The target was the helix-hairpin-helix DNA-binding motif class 1 domain-containing protein.

Target sequence: MPKDIRQIEGIGKSYAEKLKSIGISTVEELLEKGATSKGREEIAEKIGISSKVVLKWVNKADLMRVRGIGEEYADLLEAAGVDTVPELSRRNPENLYEKIVEVNKEKKLVRQLPGVNKVAKWVEEAKKLPKKVTY

Starting binder sequence: SREEIIGDINYLQDRLEEQEEANRERFARVAAQGKLDTPAGRAAEARPERFAADDRAIIEEMIRELEEELAQ

In silico complex, binder last:
């Protein structure tokens, strides 16, 4: 099932309507159309925001390709300093888990922390994903 | 393409600079609080410094690999 674009933090009703007007209604469509720097520049121009904001949205869409990573866990990973799938794929799962615990202790981004085994599965799944976003 | 590799390297260099600045700000805040004046406070700094080093090593390795691709 395609994921509604509003699952990405920062995309509220107003921006969702603007994105819909240019053919982007899902997280998957945002990722496809924003995969390249040129594509992100076009989106940014059409909806009136910076391409850096579009890139933040696209990076979260990319992370959500990983099985088990939804909107809350993508936000948690961003807060833990993991912005992209290639970065996730290279993390030591135990070290990343430890950092996630510290970040959530401070920021309370999720009610249920992922276990270290779930983080390890994310890392392994990230290694299997084809590179999609360029900068 | 070569152009995409250069773009990726530039992005990663910016990421590295952002990470280093964030770590410097965290360290300065901890130092200003006087926490580095005690053994316990210095020991507590090991974990965030390890996190910063791990983050840096990942980005640096990614840059090195891309630079090797350009050299081919």
């Amino acid at each position: 099932m395609p994921k509604d674009i509003r699952q990405i933090e920062g995309i509220g009703k107003s921006y969702a309507e603007k994105l819909k007007s240019i053919g982007i209604s899902t997280v998957e469509e945002l990722l496809e159309k924003g995969a390249t720097s040129k594509g992100r520049e076009e989106i940014a121009e059409k909806i009136g925001i910076s391409s850096k904001v579009v890139l933040k949205w696209v990076n979260k869409a990319d992370l959500m390709r990983v099985r088990g990573i939804g909107e809350e866990y993508a936000d948690l990973l961003e807060a833990a300093g993991v912005d992209t799938v290639p970065e996730l794929s290279r993390r030591n799962p135990e070290n990343l888990y430890e950092k996630i615990v510290e970040v959530n202790k401070e920021k309370k981004l999720v009610r249920q922390l992922p276990g270290v085994n779930k983080v390890a599965k994310w890392v392994e799944e990230a290694k299997k994903l084809p590179k999609k976003v360029t900068y | 393409s070569r152009e995409e590799i250069i773009g990726d390297i530039n992005y990663l260099q910016d990421r590295l600079e952002e990470q280093e600045e964030a770590n410097r700000e965290r360290f300065a805040r901890v130092a200003a609080q006087g926490k580095l004046d005690t053994p316990a406070g210095r020991a507590a700094e090991a974990r965030p410094e390890r996190f910063a080093a791990d983050d840096r090593a990942i980005i640096e390795e990614m840059i090195r690999e891309l630079e090797e691709e350009l050299a081919q």

All structures and binding changes described here were computed by a model, and none was measured.

Trial 1 changed binder glycine 7 to valine, isoleucine 59 to tyrosine and glutamate 61 to aspartate, and the hold on the target was predicted to loosen greatly. Tyr59 still lay against target Glu87 and added a hydrogen bond to it, while positions 7 and 61 only grazed target Tyr135 and Arg90, respectively, as before. Binder Gln19 also gained contact with target Gly81. The contacts did not explain the loss, and the starting sequence remained the working design.

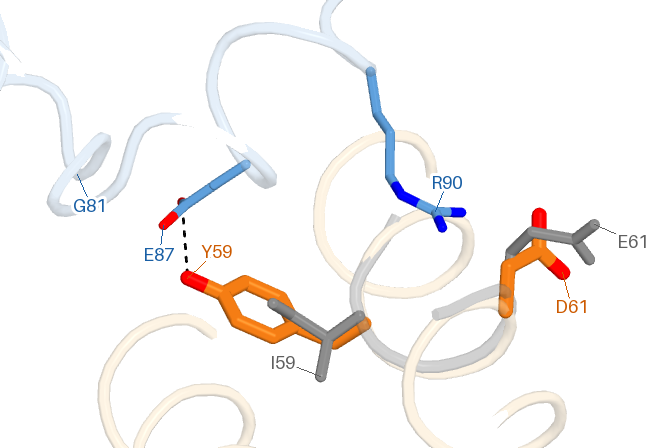
Isoleucine 59 to tyrosine and glutamate 61 to aspartate are shown with target Gly81, Glu87 and Arg90 (old side chains gray, new ones orange, target residues blue). Only one of the repeated predictions is pictured each time, with dashes for its possible hydrogen bonds; the text follows the consensus of the predictions, so the two can differ.

In trial 2, binder arginine 15 to glutamate with arginine 47 to methionine was detrimental to predicted binding. Arg15, in helix 1, had formed salt bridges with target Asp83 and Glu87 and a hydrogen bond to the Gly81 backbone; Glu15 instead put a negative charge beside both acids. In helix 2, Met47 lost the salt bridges to target Glu98 and Glu102. Either change could have hurt, and neither was kept.

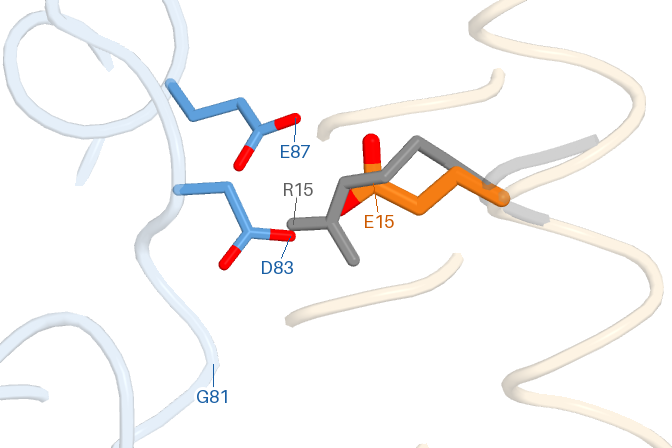
Arginine 15 to glutamate is shown with target Gly81, Asp83 and Glu87.

When binder glutamate 4 to aspartate and arginine 50 to lysine were modeled in trial 3, the stability of the complex was essentially unaffected. Asp4 rested on target Thr134 as the glutamate had. Lys50 traded a salt bridge with target Glu98 for a hydrogen bond to Asn95, suggesting that the bridge was replaceable. The working design was unchanged.

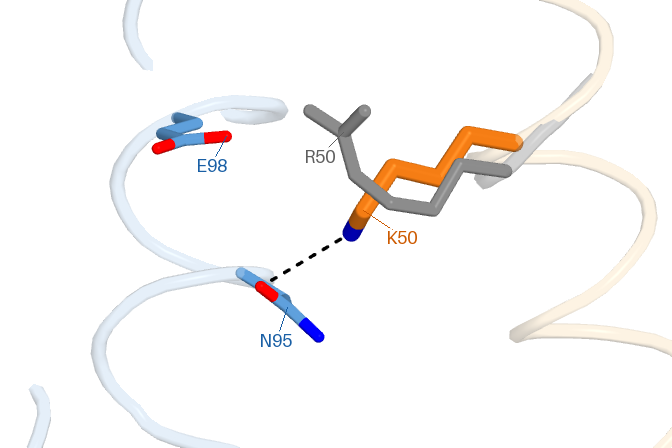
Arginine 50 to lysine is shown with target Asn95 and Glu98.

For trial 4, binder glutamate 4 to serine and arginine 15 to tyrosine, predicted binding went down. The binder adopted a different pose, with Ser4 against target Ser50 and Tyr15 against target Gly10, Ile11 and Gly12, hydrogen bonded to the Gly10 backbone. Without the charge that paired position 15 with target Asp83 and Glu87, the original placement may have lost an anchor. The pair was discarded.

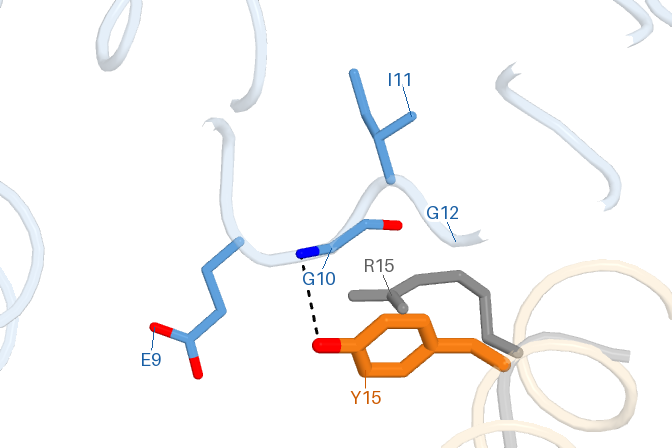
Arginine 15 to tyrosine is shown with target Glu9, Gly10, Ile11 and Gly12, the old binder laid onto the new pose.

In trial 5, the binder with aspartate 55 to serine was predicted to bind more strongly than the working design. Asp55, in helix 2, had formed salt bridges with target Arg91 and Lys99, whereas Ser55 made a hydrogen bond to Arg91. Binder Phe51, a helical turn away, left target Glu98 and settled against Arg91, Asn95 and Leu96, and binder Arg50 lost its bridge to Glu98. A neutral side chain plausibly let the ring seat better, outweighing the lost charge pairs. Ser55 was carried forward.

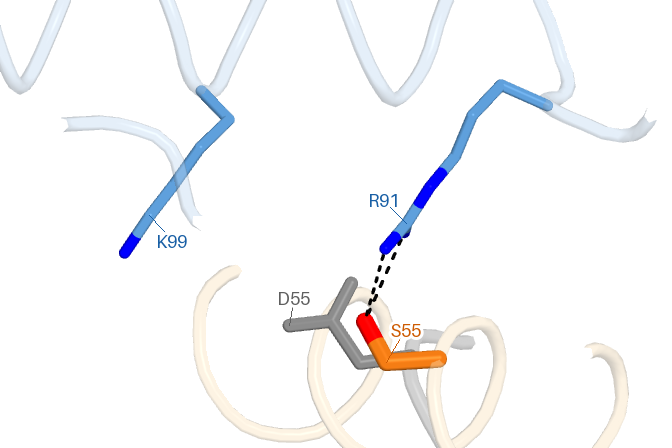
Aspartate 55 to serine is shown with target Arg91 and Lys99.

With binder tyrosine 11 to arginine, aspartate 54 to leucine and glutamate 61 to histidine present in trial 6, the hold on the target was expected to loosen greatly. The model found no reliable placement for this variant. Tyr11 had lain against target Leu55, Thr84 and Tyr135 and hydrogen bonded to Asn59, and Asp54 had hydrogen bonded to target Asn95. Putting a charge on a largely nonpolar patch and removing a polar contact were both plausible costs. All three replacements were dropped.

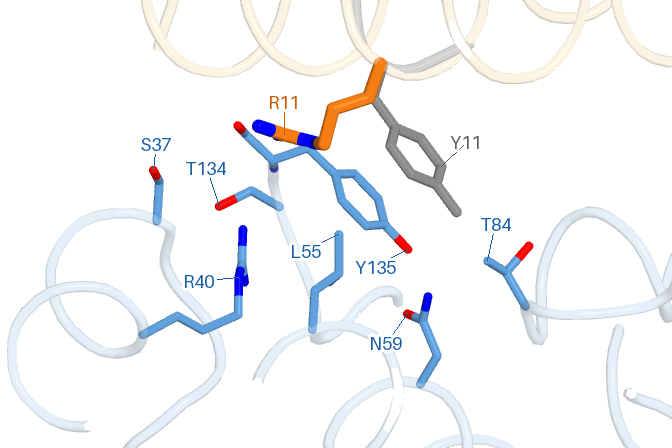
Tyrosine 11 to arginine, laid onto the earlier design's pose, is shown with target Ser37, Arg40, Leu55, Asn59, Thr84, Thr134 and Tyr135.

In trial 7, binder glutamate 4 to proline, tyrosine 11 to asparagine and arginine 15 to glutamine were together highly detrimental to computed binding. Pro4 made no lasting contact, and the small, polar Asn11 retained only target Tyr135. Gln15 hydrogen bonded to target Glu87 but could not form the arginine's salt bridges. Helix 1 had thus given up both packing and charge pairing, which probably explained the decline, and none of the replacements was kept.

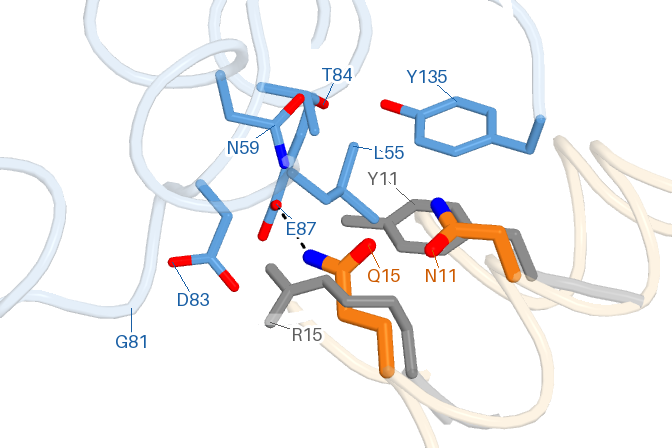
Tyrosine 11 to asparagine and arginine 15 to glutamine are shown with target Leu55, Asn59, Gly81, Asp83, Thr84, Glu87 and Tyr135.

When trial 8 modeled binder glutamate 4 to alanine, tyrosine 11 to phenylalanine and phenylalanine 51 to tyrosine, the complex was about as stable as before. Ala4 still touched target Thr134. Phe11 preserved the packing on target Leu55, Thr84 and Tyr135 without the bond to Asn59, suggesting that the ring mattered more than its hydroxyl. Tyr51 lost target Leu96 but hydrogen bonded to Arg91 and the Ala80 backbone. The working design stood.

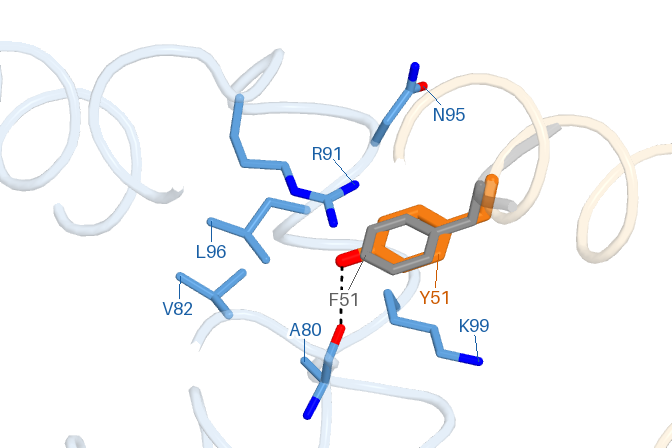
Phenylalanine 51 to tyrosine is shown with target Ala80, Val82, Arg91, Asn95, Leu96 and Lys99.

For trial 9, binder glutamate 4 to arginine and aspartate 8 to phenylalanine, the prediction was that binding fell. Arg4 stayed on target Thr134. Phe8 lay against target Pro86 and Tyr135, but forfeited the aspartate's salt bridge with Lys131 and hydrogen bond to the Tyr135 backbone. Binder Phe51 also slipped off target Arg91, Asn95 and Leu96. Nonpolar contact at position 8 appeared a poor substitute for those polar bonds, although that replacement was not tested alone. Neither was retained.

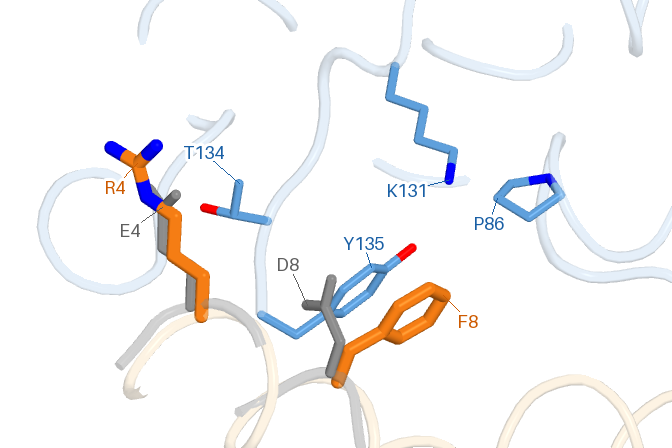
Aspartate 8 to phenylalanine and glutamate 4 to arginine are shown with target Pro86, Lys131, Thr134 and Tyr135.

In trial 10, the binder with phenylalanine 51 to methionine was a weaker predicted binder than the working design. Met51 lay on target Glu98 and Lys99, leaving Arg91, Asn95 and Leu96, and the return of the bridge from binder Arg50 to Glu98 did not compensate. This site seemed to need a broad, rigid ring more than a flexible nonpolar chain, and Phe51 stayed.

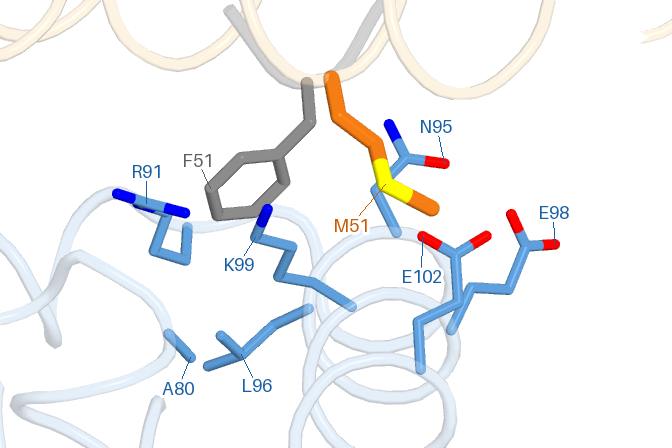
Phenylalanine 51 to methionine is shown with target Ala80, Arg91, Asn95, Leu96, Glu98, Lys99 and Glu102.

With binder arginine 50 to tyrosine and isoleucine 58 to tryptophan in trial 11, the hold on the target was predicted to weaken sharply. No dependable pose emerged. Arg50 had only brushed target Asn95, whereas Ile58 had sat against target Arg90 and Arg91. A bulky indole may not have fitted there, though the effect of Tyr50 could not be separated. Both were set aside.

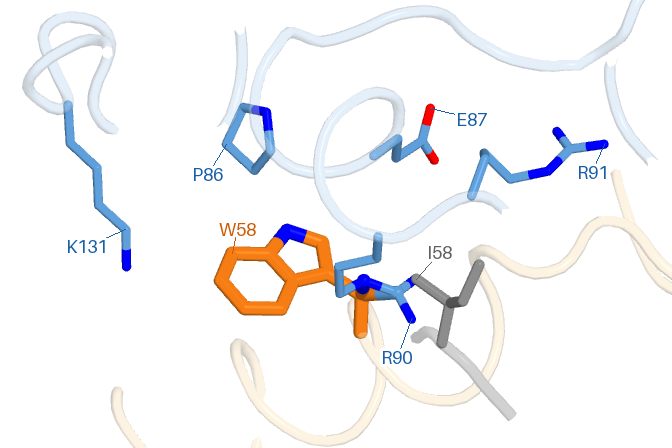
Isoleucine 58 to tryptophan is shown with target Pro86, Glu87, Arg90, Arg91 and Lys131.

In trial 12, binder glycine 7 to asparagine with isoleucine 58 to threonine was strongly detrimental to predicted binding. Asn7 remained at the margin of target Tyr135. Thr58 kept target Arg90 but lost Arg91, as did binder Phe51, and binder Glu4 left target Thr134. Together with trial 11, this suggested that isoleucine had a suitable size and greasiness for the aliphatic stems of the two arginines. The pair was discarded.

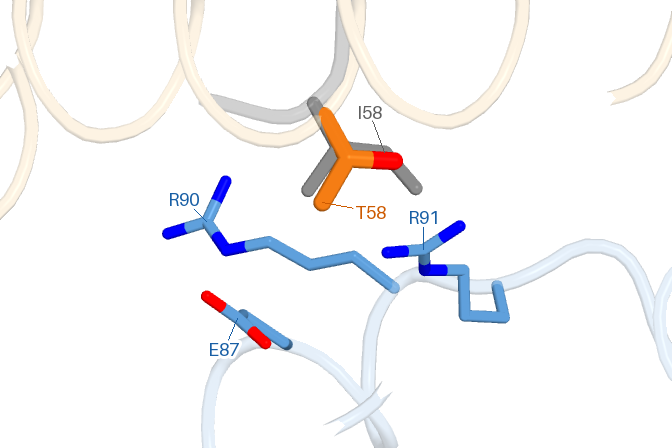
Isoleucine 58 to threonine is shown with target Glu87, Arg90 and Arg91.

When binder phenylalanine 51 to tryptophan and serine 55 to threonine were modeled in trial 13, the complex was stabilized. Trp51 kept the phenylalanine's contacts, reached target Val82 and hydrogen bonded to the Ala80 backbone, while Thr55 preserved the bond to target Arg91. Binder Arg50 regained target Glu98, and binder Tyr11 lost its bond to target Asn59. The larger ring plausibly filled its site better, but Thr55 may also have contributed. Both entered the working design.

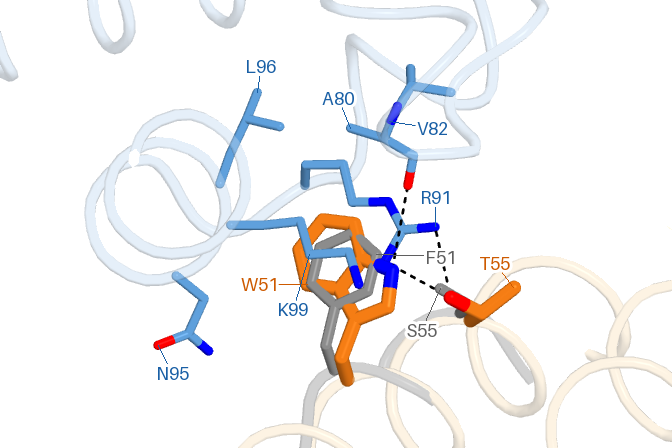
Phenylalanine 51 to tryptophan and serine 55 to threonine are shown with target Ala80, Val82, Arg91, Asn95, Leu96 and Lys99.

For trial 14, binder glutamate 4 to aspartate, predicted binding was flat. Both side chains rested on target Thr134, so the length of the acid at the start of helix 1 seemed unimportant. Glu4 was retained.

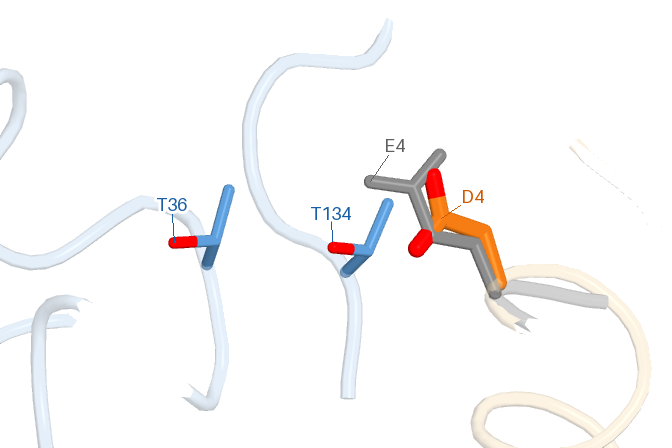
Glutamate 4 to aspartate is shown with target Thr36 and Thr134.

In trial 15, the binder with aspartate 37 to glycine and aspartate 54 to threonine was predicted to bind far more weakly than the working design. Thr54 lost the hydrogen bond to target Asn95 and only skimmed Arg91. The pose shifted, parting binder Trp51 from target Val82 and binder Arg50 from Glu98. Asp54 may have helped to position helix 2. Loop position 37 had no lasting target contact in either form, but glycine could have loosened the binder's fold. Neither replacement was kept.

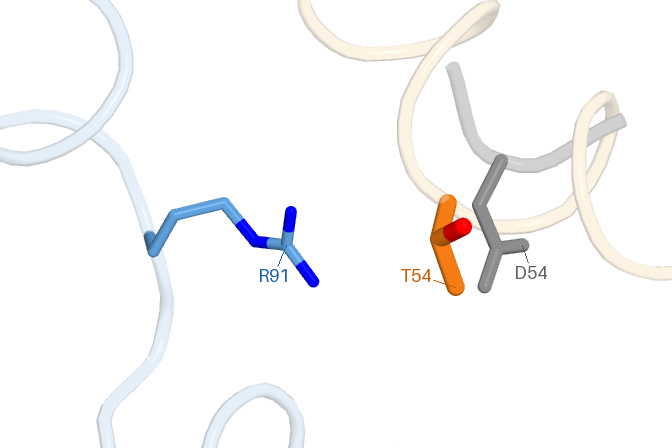
Aspartate 54 to threonine is shown with target Arg91, the old binder laid onto the new pose.

With binder glutamate 4 to valine, tyrosine 11 to tryptophan and glutamine 19 to arginine present in trial 16, the hold on the target was predicted to tighten. Val4 stayed on target Thr134, and Trp11 lay on target Leu55 and Tyr135 as the tyrosine had. Where Gln19 had only grazed target Gly81, Arg19 hydrogen bonded to its backbone, taking over that bond from binder Arg15. A broader ring or the longer reach of Arg19 may have helped, but no replacement could be credited alone. All three were carried forward.

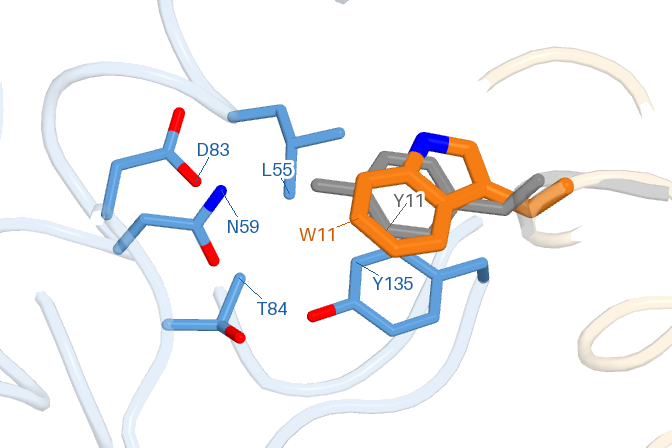
Tyrosine 11 to tryptophan is shown with target Leu55, Asn59, Asp83, Thr84 and Tyr135.

In trial 17, binder glycine 7 to glutamate was neutral for predicted binding. Glu7 only brushed target Ser37 and Tyr135, and was not adopted. This tolerance hinted that the losses in trials 1 and 12 had arisen from the accompanying replacements, although valine and asparagine were never tested alone.

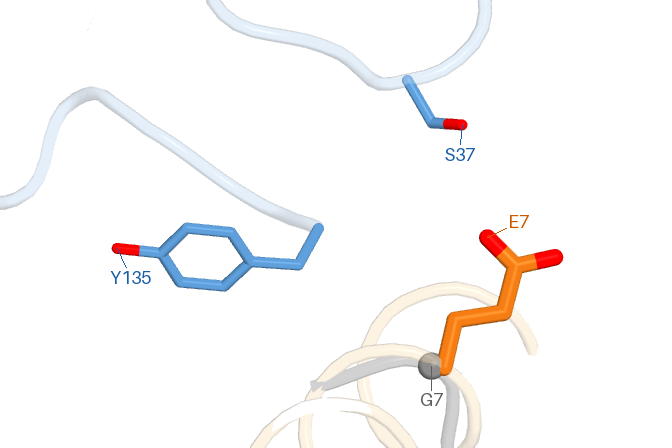
Glycine 7 to glutamate is shown with target Ser37 and Tyr135.

The best design was that of trial 16, which differed from the start by Val4, Trp11, Arg19, Trp51 and Thr55. It was predicted to bind far better than the starting design, and its interface was modeled with confidence.

Final binder sequence: SREVIIGDINWLQDRLEEREEANRERFARVAAQGKLDTPAGRAAEARPERWAADTRAIIEEMIRELEEELAQ

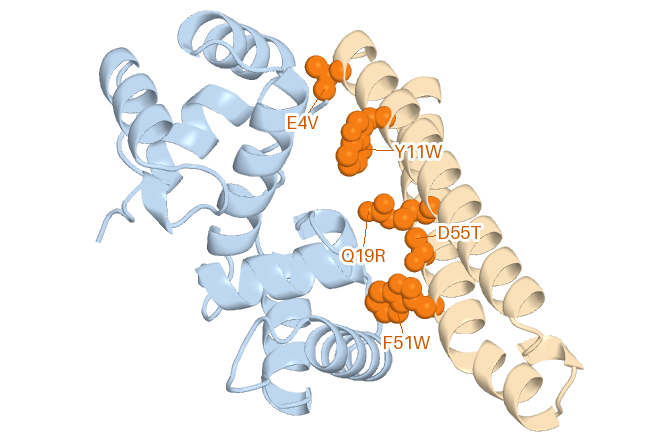
The whole final complex is shown with the target pale blue, the binder pale orange and the side chains that differ from the start as orange spheres.

Overall, the predictions favored two aromatic anchors flanked by matched polar contacts. In binder helix 1, they favored an acid at position 8 for target Lys131 and the Tyr135 backbone, an aromatic ring at 11 for target Leu55 and Tyr135, and arginine at 15 for target Asp83 and Glu87. Arg19 supplied a bond to the target Gly81 backbone. In helix 2, they favored a large aromatic at 51 against target Val82, Arg91, Asn95, Leu96 and Lys99, aspartate at 54 for target Asn95, a small hydroxyl side chain at 55 for target Arg91, and isoleucine at 58 against target Arg90 and Arg91. Binder Met62 and Glu65, never varied, also engaged Arg90.

Binder position 4 accepted several side chains, position 7 accepted glutamate, and the salt bridge from position 50 did not track the outcomes. The single replacements argued against methionine at 51 and aspartate at 55. With less certainty, because they came in combinations, the predictions disfavored removing the charge at 8, 15 or 54, losing the ring at 11, and placing a much bulkier or a smaller, polar residue at 58.